Scientist: What is the target, and where does the binder sit on it?

Colleague: The target is a cupin domain-containing protein from Candidatus Kryptonia, and the sequence may be only one domain of it. Cupins are small beta-barrel proteins. The binder is a nanobody. Both chains are numbered sequentially from their first residue, so the nanobody numbers follow no antibody scheme.

Target sequence: MKLTRWDKSYKPDVEELKNILRSEGMTPYIWMDEPGTYYGNHSHAFDEVRWVVSGKMRYGVNNEEFVLGPGDRLDLPAGTIHWARVEGDEPVVYLCASK

Starting nanobody: QVQLVESGGGLVQAGGSLRLSCAVSGRTSSIVAFGWFRQAPGKEREFVATIFSSVDLALYADSVKGRFTISRDTAKNMVFLQMNSLKIEDTALYYCAVGEPSGSSDVESESFYKYWGQGTQVTVSS

This is the structural model for those sequences.
Amino acid sequence: MKLTRWDKSYKPDVEELKNILRSEGMTPYIWMDEPGTYYGNHSHAFDEVRWVVSGKMRYGVNNEEFVLGPGDRLDLPAGTIHWARVEGDEPVVYLCASK
Amino acid sequence: QVQLVESGGGLVQAGGSLRLSCAVSGRTSSIVAFGWFRQAPGKEREFVATIFSSVDLALYADSVKGRFTISRDTAKNMVFLQMNSLKIEDTALYYCAVGEPSGSSDVESESFYKYWGQGTQVTVSS
């Protein structure tokens, strides 16, 4: 897996992030989860990208826990077992893409 | 139940501007997103813009970025679409819509939005 933290002084721009994912050959879409949403341990047969725009999402991968906030990107290879949960009381809005 | 009434449509010359309004009434406490969609004759209804109720974020279709602005007056339960630099291809019936919590879904998809207005016609002439 690869975790990329946002290192800019400005908030992430959805159009900029979509264009980056398109340049990598993906077709991104926007997803929203409400507080309390939880995805138990699962995996996918495809590589996936999750790129947070607003709010926070907590992930558990390989016995590690970390929180994605605005601009943070997670690349998960196919077959990687993970869980995810909305962090805090705000909705999370993020880009979804797969390879 | 939620009721939506659009207004502000009309005939406008290419390069001109219009401002659409949407009055939102009824049970509004569970609304998480306010959207505008449009449907040209013979085409599928397509996403135009959305604004979230509790997140400072607005989303736009590629075809309207930089020309259209979605906004809200939360005190009056109003949603607006300011449309500038209008093109002939912007001609469509414009719908206001609202989304409620229903689990995960694509916020740019019609399926995210539960309640819809009747639409207001925008016609752009050369």

The site centres on a target strand, Tyr29 to Asp33, running into a loop with Glu34, Thr37 and Tyr39. Beside it lie Val53, Ser54 and Val93 on other strands, Pro91 in a loop, and a helix carrying Val14, Glu15, Lys18 and Arg22. So it has a greasy, aromatic middle and charged edges.

Scientist: How does the starting nanobody cover that, and how far can I trust the answers?

Colleague: Structures and outcomes alike are computed, from modelled complexes and their interface scores; nothing here is measured. In the model, CDR2 lays Phe52, Val55, Leu57 and Leu59 on the greasy patch, and Val32 of CDR1 meets the target's Met32. In CDR3, Pro101, Ser104, Asp106, Val107 and Glu108 follow the strand. Framework residues Asp62 and Lys65 pair with the target's Arg22 and Glu15. This is the first baseline.

Scientist: Take Ser105Ile in CDR3. Does it tighten or loosen the complex?

Colleague: Ser105 only grazes the target's Ile30, Trp31 and Met32. The change is predicted to loosen the complex by a large margin, so the baseline stays. The model no longer places the nanobody with any certainty. Perhaps the bulkier side chain doesn't suit this loop as it stands.

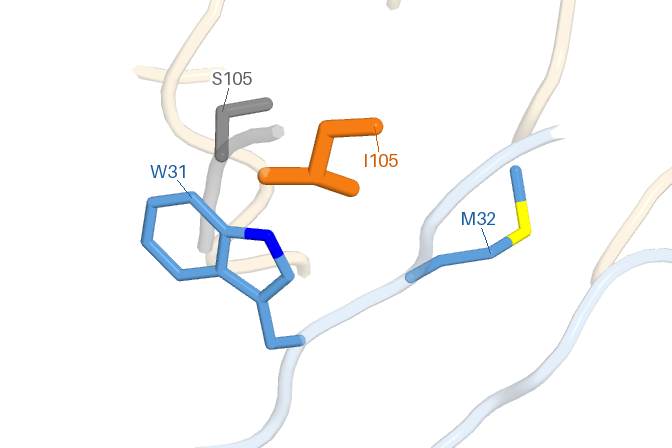
Close-up of Ser105Ile, with the old side chain in gray, the new one in orange, and the target's Trp31 and Met32 in blue. Here and below, any dashes link polar atoms that lie close in one sampled model; the discussion ignores those that don't recur across predictions.

Scientist: The next candidate has three changes: Val32Ile, Leu57Ile and Ser104Asn. Is it an upgrade?

Colleague: Val32 packs against the target's Met32, Leu57 against Val53 and Val93, and Ser104 hydrogen-bonds with Trp31, Asp33 and Tyr39. It's a predicted downgrade, and the baseline holds. No reliable placement comes out, so there are no new contacts to read. All three positions were in use, and the loss can't be pinned on any one of them.

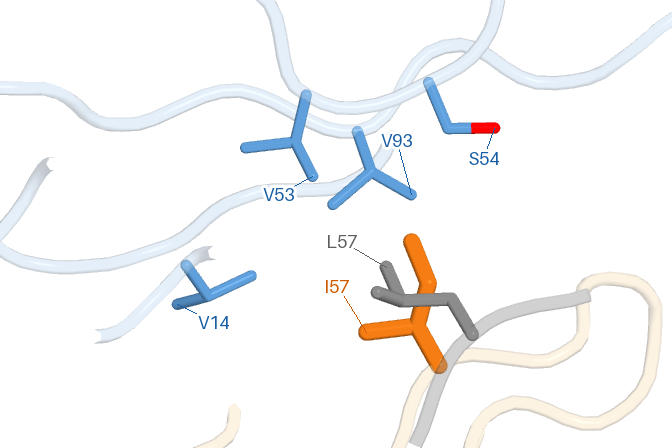
Close-up of Leu57Ile, with the target's Val14, Val53, Ser54 and Val93.

Scientist: Back to position 105, with Ser105Met. Which ranks higher, this or the baseline?

Colleague: The serine's contacts are still the light ones with Ile30, Trp31 and Met32. The baseline is predicted to bind more strongly, and it stays. The model can't settle the methionine version either. Methionine is more flexible than isoleucine, so size may be the shared problem in this loop.

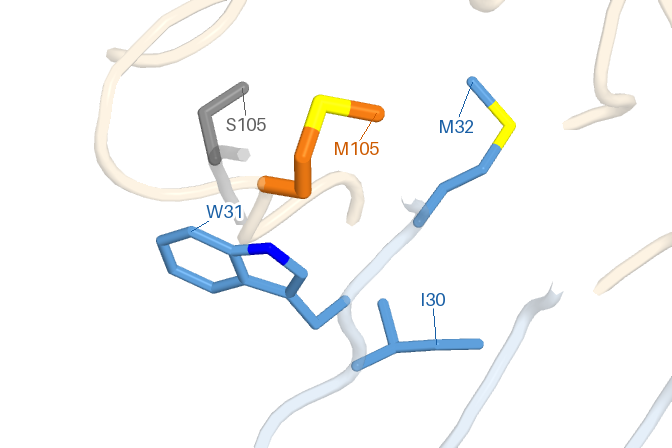
Close-up of Ser105Met, with the target's Ile30, Trp31 and Met32.

Scientist: And Ser102Thr, further up CDR3?

Colleague: Ser102 has no lasting contact with the target. In the model the change neither tightens nor loosens the complex, so the baseline is kept. Thr102 makes no steady contact either, though nearby Ser105 gains a backbone-to-backbone hydrogen bond with Met32. A small change facing no partner plausibly has little to alter.

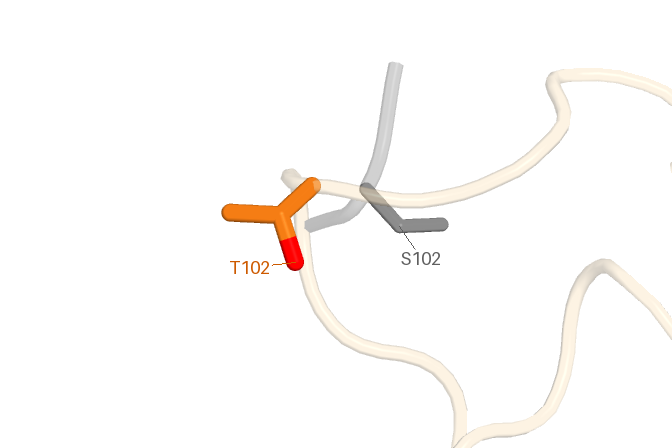
Close-up of Ser102Thr, where no target residue is close enough to be drawn.

Scientist: Next door, Gly103Ser. Upgrade or downgrade?

Colleague: Gly103 has no steady contact with the target. The change is a predicted upgrade, a plain one, and Ser103 is carried into the new baseline. The serine itself still touches nothing consistently, but Glu108 now also packs on the target's Ile30. Serine is less flexible than glycine, which might steady the loop, but the contacts don't prove that.

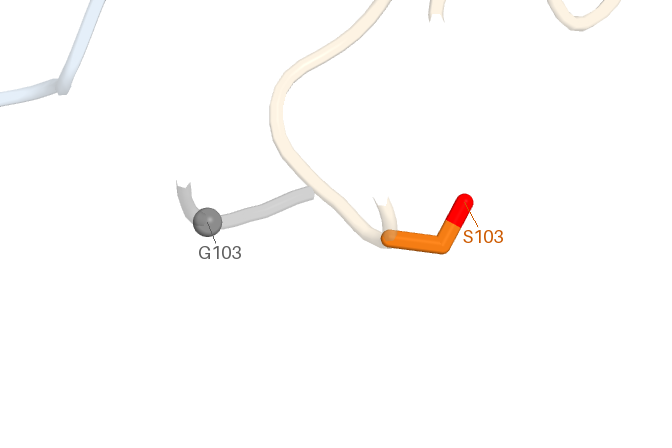
Close-up of Gly103Ser, with the old binder laid onto the new pose and no target residue close enough to be drawn.

Scientist: Now CDR2, with Leu59Trp. How does it rank?

Colleague: Leu59 packs on the target's Val14 and Ile30. The baseline is predicted to be far stronger, and it stands. With tryptophan the model finds no dependable arrangement. The likeliest reason is size: a large double ring replaces a compact side chain.

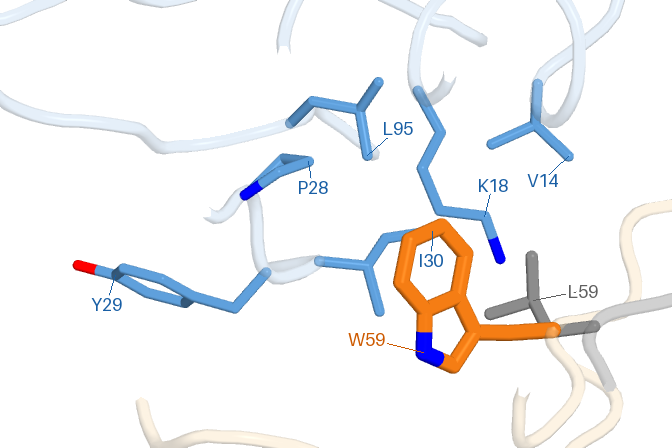
Close-up of Leu59Trp, with the target's Val14, Lys18, Pro28, Tyr29, Ile30 and Leu95.

Scientist: Then three together: Ser54Tyr, Ser105Met and Asp106His. Tighter or looser?

Colleague: Ser54 just brushes Pro91. In the current baseline Ser105 does more than it did at the start: it packs on Trp31, shares a backbone hydrogen bond with Met32, and hydrogen-bonds with Asp33 and Tyr39. Asp106 packs on Trp31. The candidate is predicted to be much looser, so nothing is carried forward. Its pose is unresolved. Methionine can't replace serine's hydroxyl, which may contribute, but the three effects aren't separated.

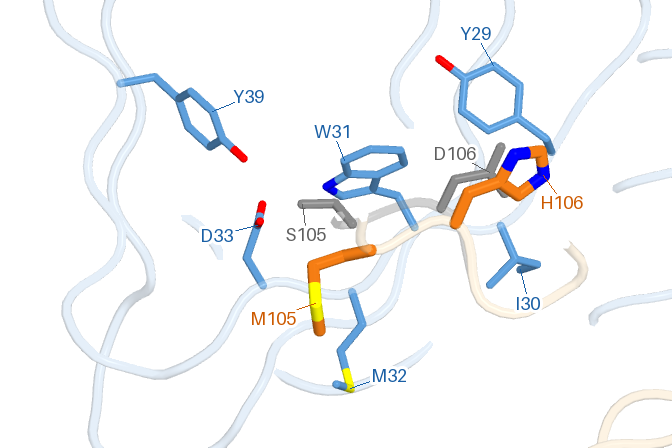
Close-up of Ser105Met and Asp106His, with the target's Tyr29, Ile30, Trp31, Met32, Asp33 and Tyr39.

Scientist: What about Ser105Val with Val107Met?

Colleague: Ser105 has the contacts I just described. Val107 pairs backbone to backbone with Ile30 and packs on Ile30, Trp31 and Met32. Together they're a predicted downgrade, and the baseline remains. Met107 keeps every one of valine's contacts, while Val105 only skims Ile30 and Trp31, and Pro101 loses its packing on Glu34. That points towards the lost serine, without proving it.

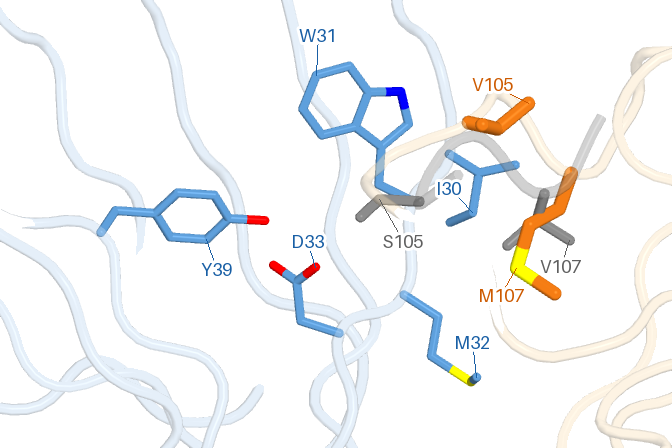
Close-up of Val107Met and Ser105Val, with the target's Ile30, Trp31, Met32, Asp33 and Tyr39.

Scientist: Phe52Tyr, Leu57Ile and Ser105Leu, all at once. Which is stronger?

Colleague: Phe52 packs on the target's Met32 and Val93, Leu57 on Val14, Val53 and Val93, and Ser105 holds its hydrogen bonds. The baseline is predicted to be stronger by a wide margin, and stays. The candidate has no trustworthy pose. One plausible strain is a polar hydroxyl added at 52, in greasy surroundings, but the changes came as a set.

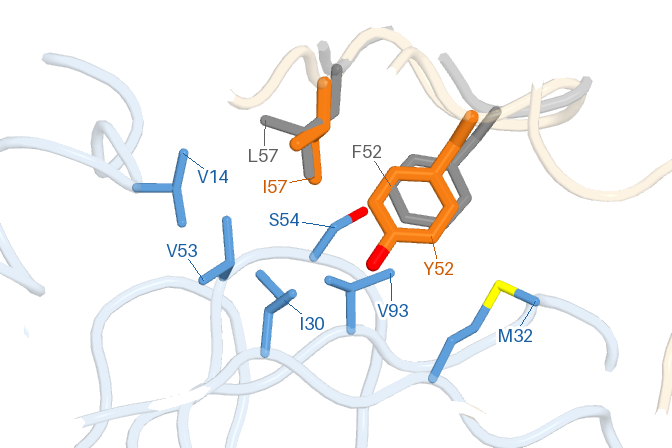
Close-up of Leu57Ile and Phe52Tyr, with the target's Val14, Ile30, Met32, Val53, Ser54 and Val93.

Scientist: Suppose CDR3 gets more aromatic: Pro101Tyr, Asp106Trp and Val107Tyr.

Colleague: Pro101 packs on Glu34, Asp106 on Trp31, and Val107 lies along Ile30, Trp31 and Met32. The modelled complex loosens badly, and the baseline is unchanged. No settled contacts survive to compare. Three big rings in one loop may simply be too much bulk, though which one hurts most is unknown.

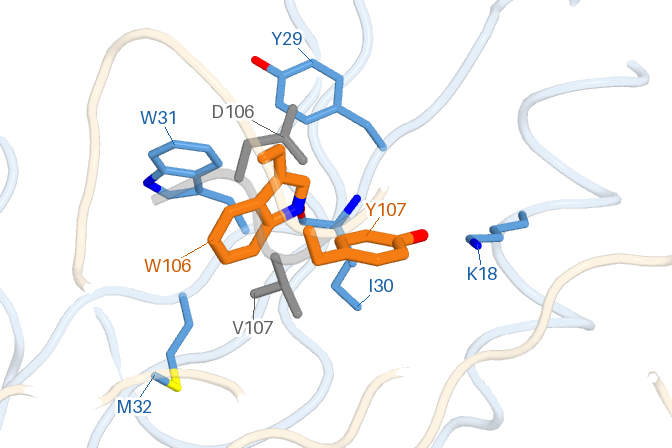
Close-up of Val107Tyr and Asp106Trp, with the target's Lys18, Tyr29, Ile30, Trp31 and Met32.

Scientist: Leu59Phe is a gentler swap than tryptophan. Is it an upgrade?

Colleague: The leucine still packs on Val14 and Ile30. No, it's a predicted downgrade, and a large one, so Leu59 stays. Again the model can't fix a pose. With both aromatics failing alone, the spot seems to prefer leucine's shape to a flat ring.

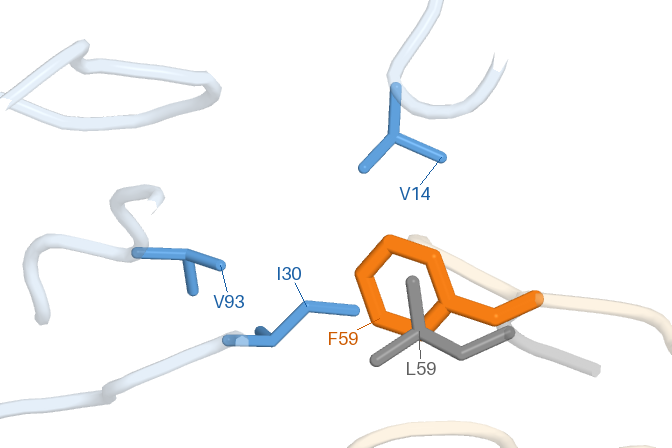
Close-up of Leu59Phe, with the target's Val14, Ile30 and Val93.

Scientist: Pro101Arg, Ser105Ile and Asp106Pro. How does that trio rank?

Colleague: Pro101 packs on Glu34, Ser105 has its hydrogen bonds, and Asp106 packs on Trp31. The two are predicted to be equivalent, so the baseline is retained. Arg101 still packs on Glu34, Pro106 reaches Tyr29 as well as Trp31, and Glu108 gains a hydrogen bond to the backbone of Ile30. Ile105 merely grazes Trp31. Gains and losses may cancel.

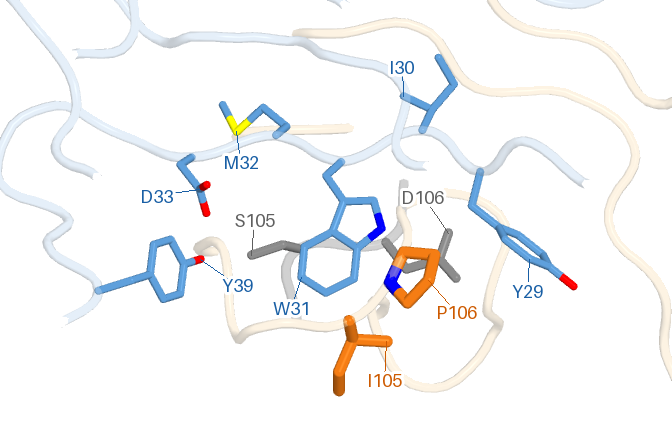
Close-up of Asp106Pro and Ser105Ile, with the target's Tyr29, Ile30, Trp31, Met32, Asp33 and Tyr39.

Scientist: And proline one place earlier, Ser105Pro, with Asp106Ser?

Colleague: The old residues are the same hydrogen-bonding Ser105 and the Asp106 that packs on Trp31. The pair is predicted to loosen the complex severely, and it's dropped. The pose is lost. Proline is rigid and has no hydroxyl, a poor match for what Ser105 was doing, but Asp106Ser may share the blame.

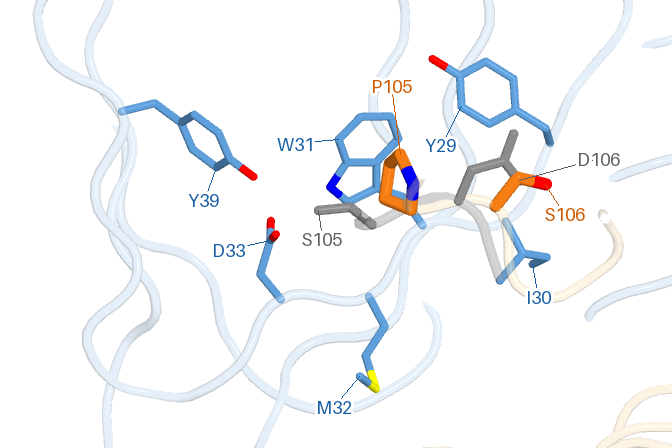
Close-up of Ser105Pro and Asp106Ser, with the target's Tyr29, Ile30, Trp31, Met32, Asp33 and Tyr39.

Scientist: Val107Trp by itself?

Colleague: Val107 pairs with Ile30 through the backbone and packs on Ile30, Trp31 and Met32. It's a predicted downgrade, far below the baseline, which stays. No credible placement remains. Valine is small and already well used there, so tryptophan's bulk is the probable obstacle.

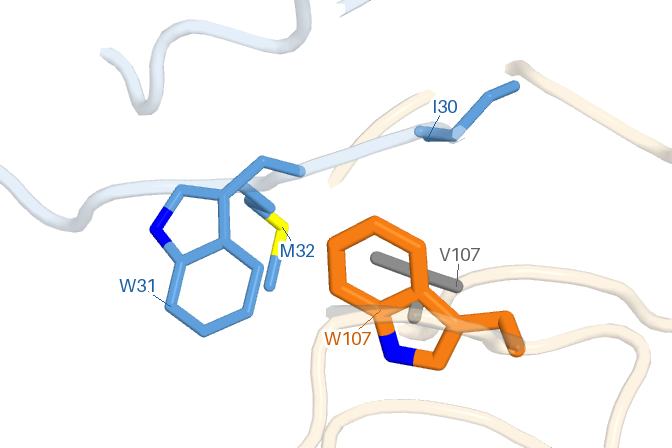
Close-up of Val107Trp, with the target's Ile30, Trp31 and Met32.

Scientist: Glu108Gly, then. Which binds more strongly?

Colleague: Glu108 forms a salt bridge with the target's Lys18 and packs on Ile30. The baseline is predicted to be the stronger, so the glutamate is kept. Gly108 barely reaches Ile30. Glycine has no side chain to offer Lys18 a charge, which probably explains the loss.

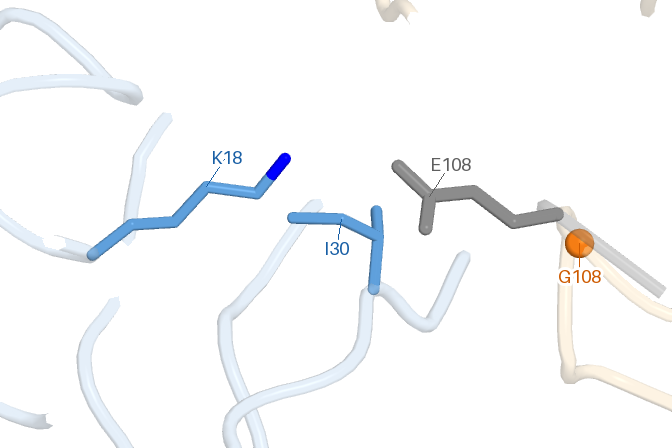
Close-up of Glu108Gly, with the target's Lys18 and Ile30.

Scientist: Ser54Asp with Phe112Tyr?

Colleague: Both old residues are marginal, Ser54 near Pro91 and Phe112 near Met32. The modelled complex gets neither tighter nor looser, and the baseline stands. Asp54 and Tyr112 touch the same residues just as lightly, which fits the flat result.

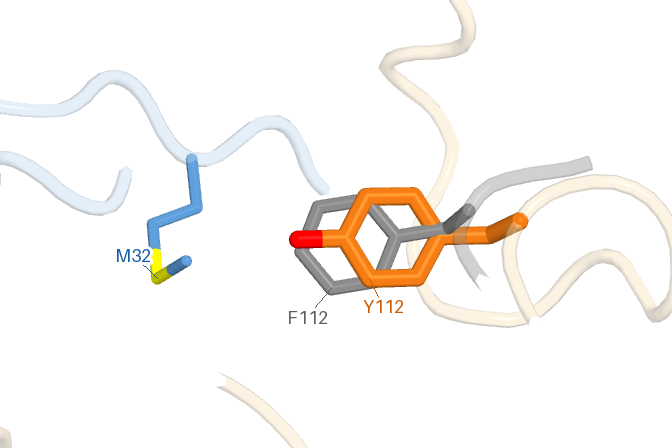
Close-up of Phe112Tyr, with the target's Met32.

Scientist: Phe52Val, on its own?

Colleague: Phe52 packs on Met32 and Val93. This is a predicted downgrade, a large one, and Phe52 remains. The model offers no firm pose. Valine is much smaller than phenylalanine, so it probably can't fill the same space.

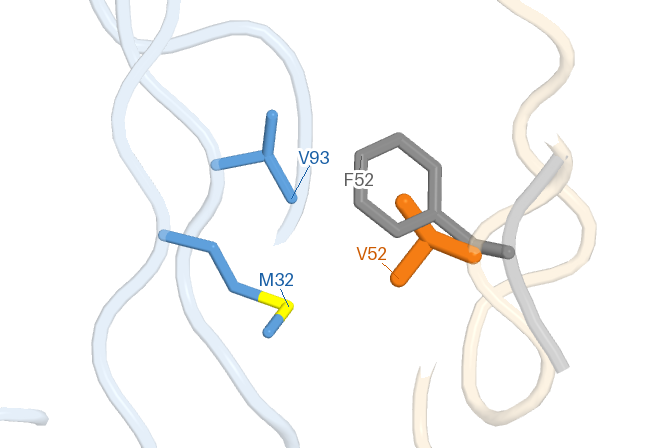
Close-up of Phe52Val, with the target's Met32 and Val93.

Scientist: Pro101Arg again, this time with Asp106Lys. Where does it rank?

Colleague: Pro101 packs on Glu34 and Asp106 on Trp31. The candidate is predicted to be far stronger, and both changes enter the baseline. Arg101 stays on Glu34, and Lys106 packs on Tyr29 and Trp31. Glu108 gives up its salt bridge with Lys18 but packs on Tyr29 and hydrogen-bonds to Ile30's backbone. A positive charge near Glu34 and a longer side chain along the two aromatics both make sense, but the pair isn't separated.

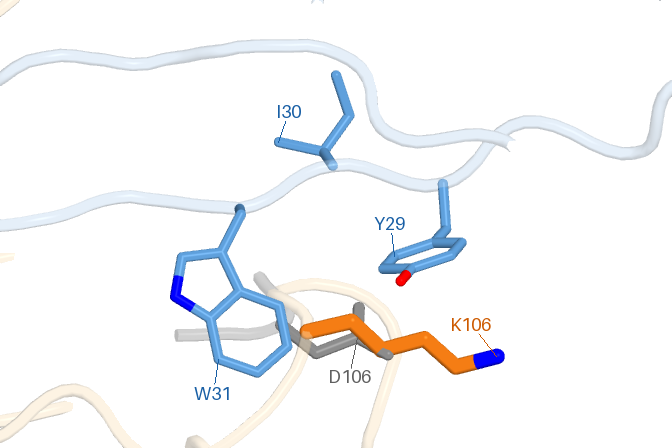
Close-up of Asp106Lys, with the target's Tyr29, Ile30 and Trp31.

Scientist: On that baseline, try Ala33Leu, Ser105Ile and Phe112Tyr. Tighter or looser?

Colleague: Ala33 has no steady contact, Ser105 now only skims Trp31, and Phe112 grazes Met32. The complex is predicted to tighten plainly, and all three changes are carried forward. Leu33 packs on Met32, and Ile105 pairs with Met32 through the backbone. Ser103 gains backbone hydrogen bonds with Glu34 and Thr37, and Ser104 one with Asp33. Tyr112 just touches Trp31. Some packing goes: Val55 on Pro91, Leu57 on Val93, Glu108 on Tyr29. Leu33's added greasy surface is a reasonable contributor, but the credit belongs to the set.

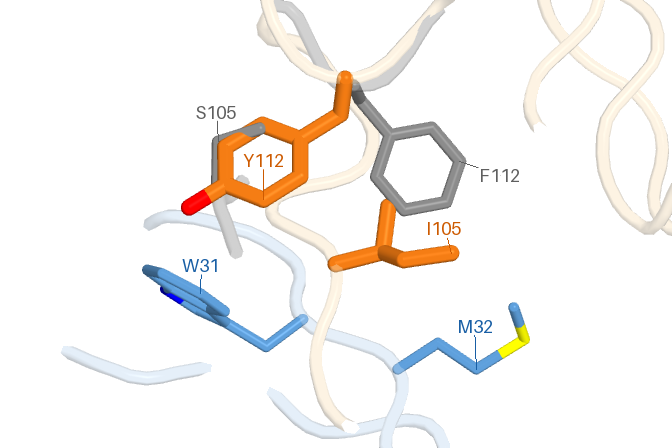
Close-up of Ser105Ile and Phe112Tyr, with the old binder laid onto the new pose and the target's Trp31 and Met32.

Scientist: So which design comes out best overall?

Colleague: This one, predicted to be far stronger than the start. It carries Ala33Leu, Pro101Arg, Gly103Ser, Ser105Ile, Asp106Lys and Phe112Tyr.

Final nanobody: QVQLVESGGGLVQAGGSLRLSCAVSGRTSSIVLFGWFRQAPGKEREFVATIFSSVDLALYADSVKGRFTISRDTAKNMVFLQMNSLKIEDTALYYCAVGERSSSIKVESESYYKYWGQGTQVTVSS

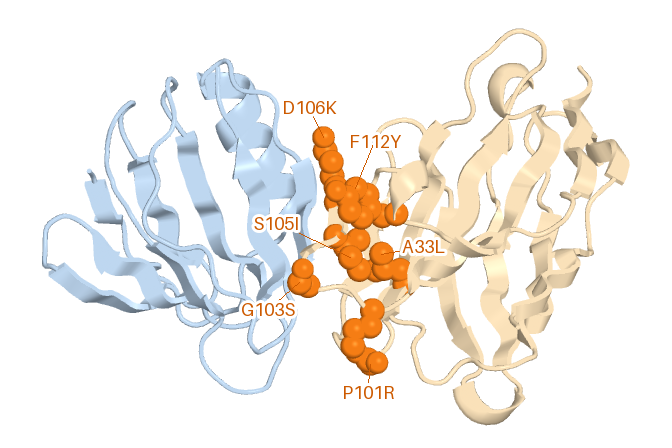
The whole final complex, with the target in pale blue, the binder in pale orange, and the side chains that differ from the start as orange spheres.

Scientist: What does this target want from a binder?

Colleague: The predictions favor a greasy CDR2 on the patch around Val14, Ile30, Met32 and Val93. Keep leucine at 59, where both aromatics fail alone, and phenylalanine at 52, where valine does. Leucine at 57 is the safer choice, though isoleucine was only tried in company. In CDR1, Val32 and Leu33 both pack on Met32, but Leu33's share of the gain is unproven.

Scientist: And CDR3?

Colleague: They favor a small residue at 107, against the strand: tryptophan fails alone, and methionine keeps the contacts but sits in a weaker pair. Position 108 wants an acid for Lys18. Arginine at 101, which forms a salt bridge with Glu34 in the final model, and lysine at 106, along Tyr29 and Trp31, look favorable as a pair. Serine at 103 helps by itself, and Ser104 is worth keeping for its hydrogen bonds with Asp33 and Tyr39.

Scientist: Position 105 seems to contradict itself.

Colleague: It depends on its surroundings. Isoleucine is predicted to hurt badly alone in the starting design, yet it belongs to the final set. So retest 105 whenever its neighbours change. Above all, avoid forcing large rings into 59 or 107, shrinking Phe52, or removing the charge at 108.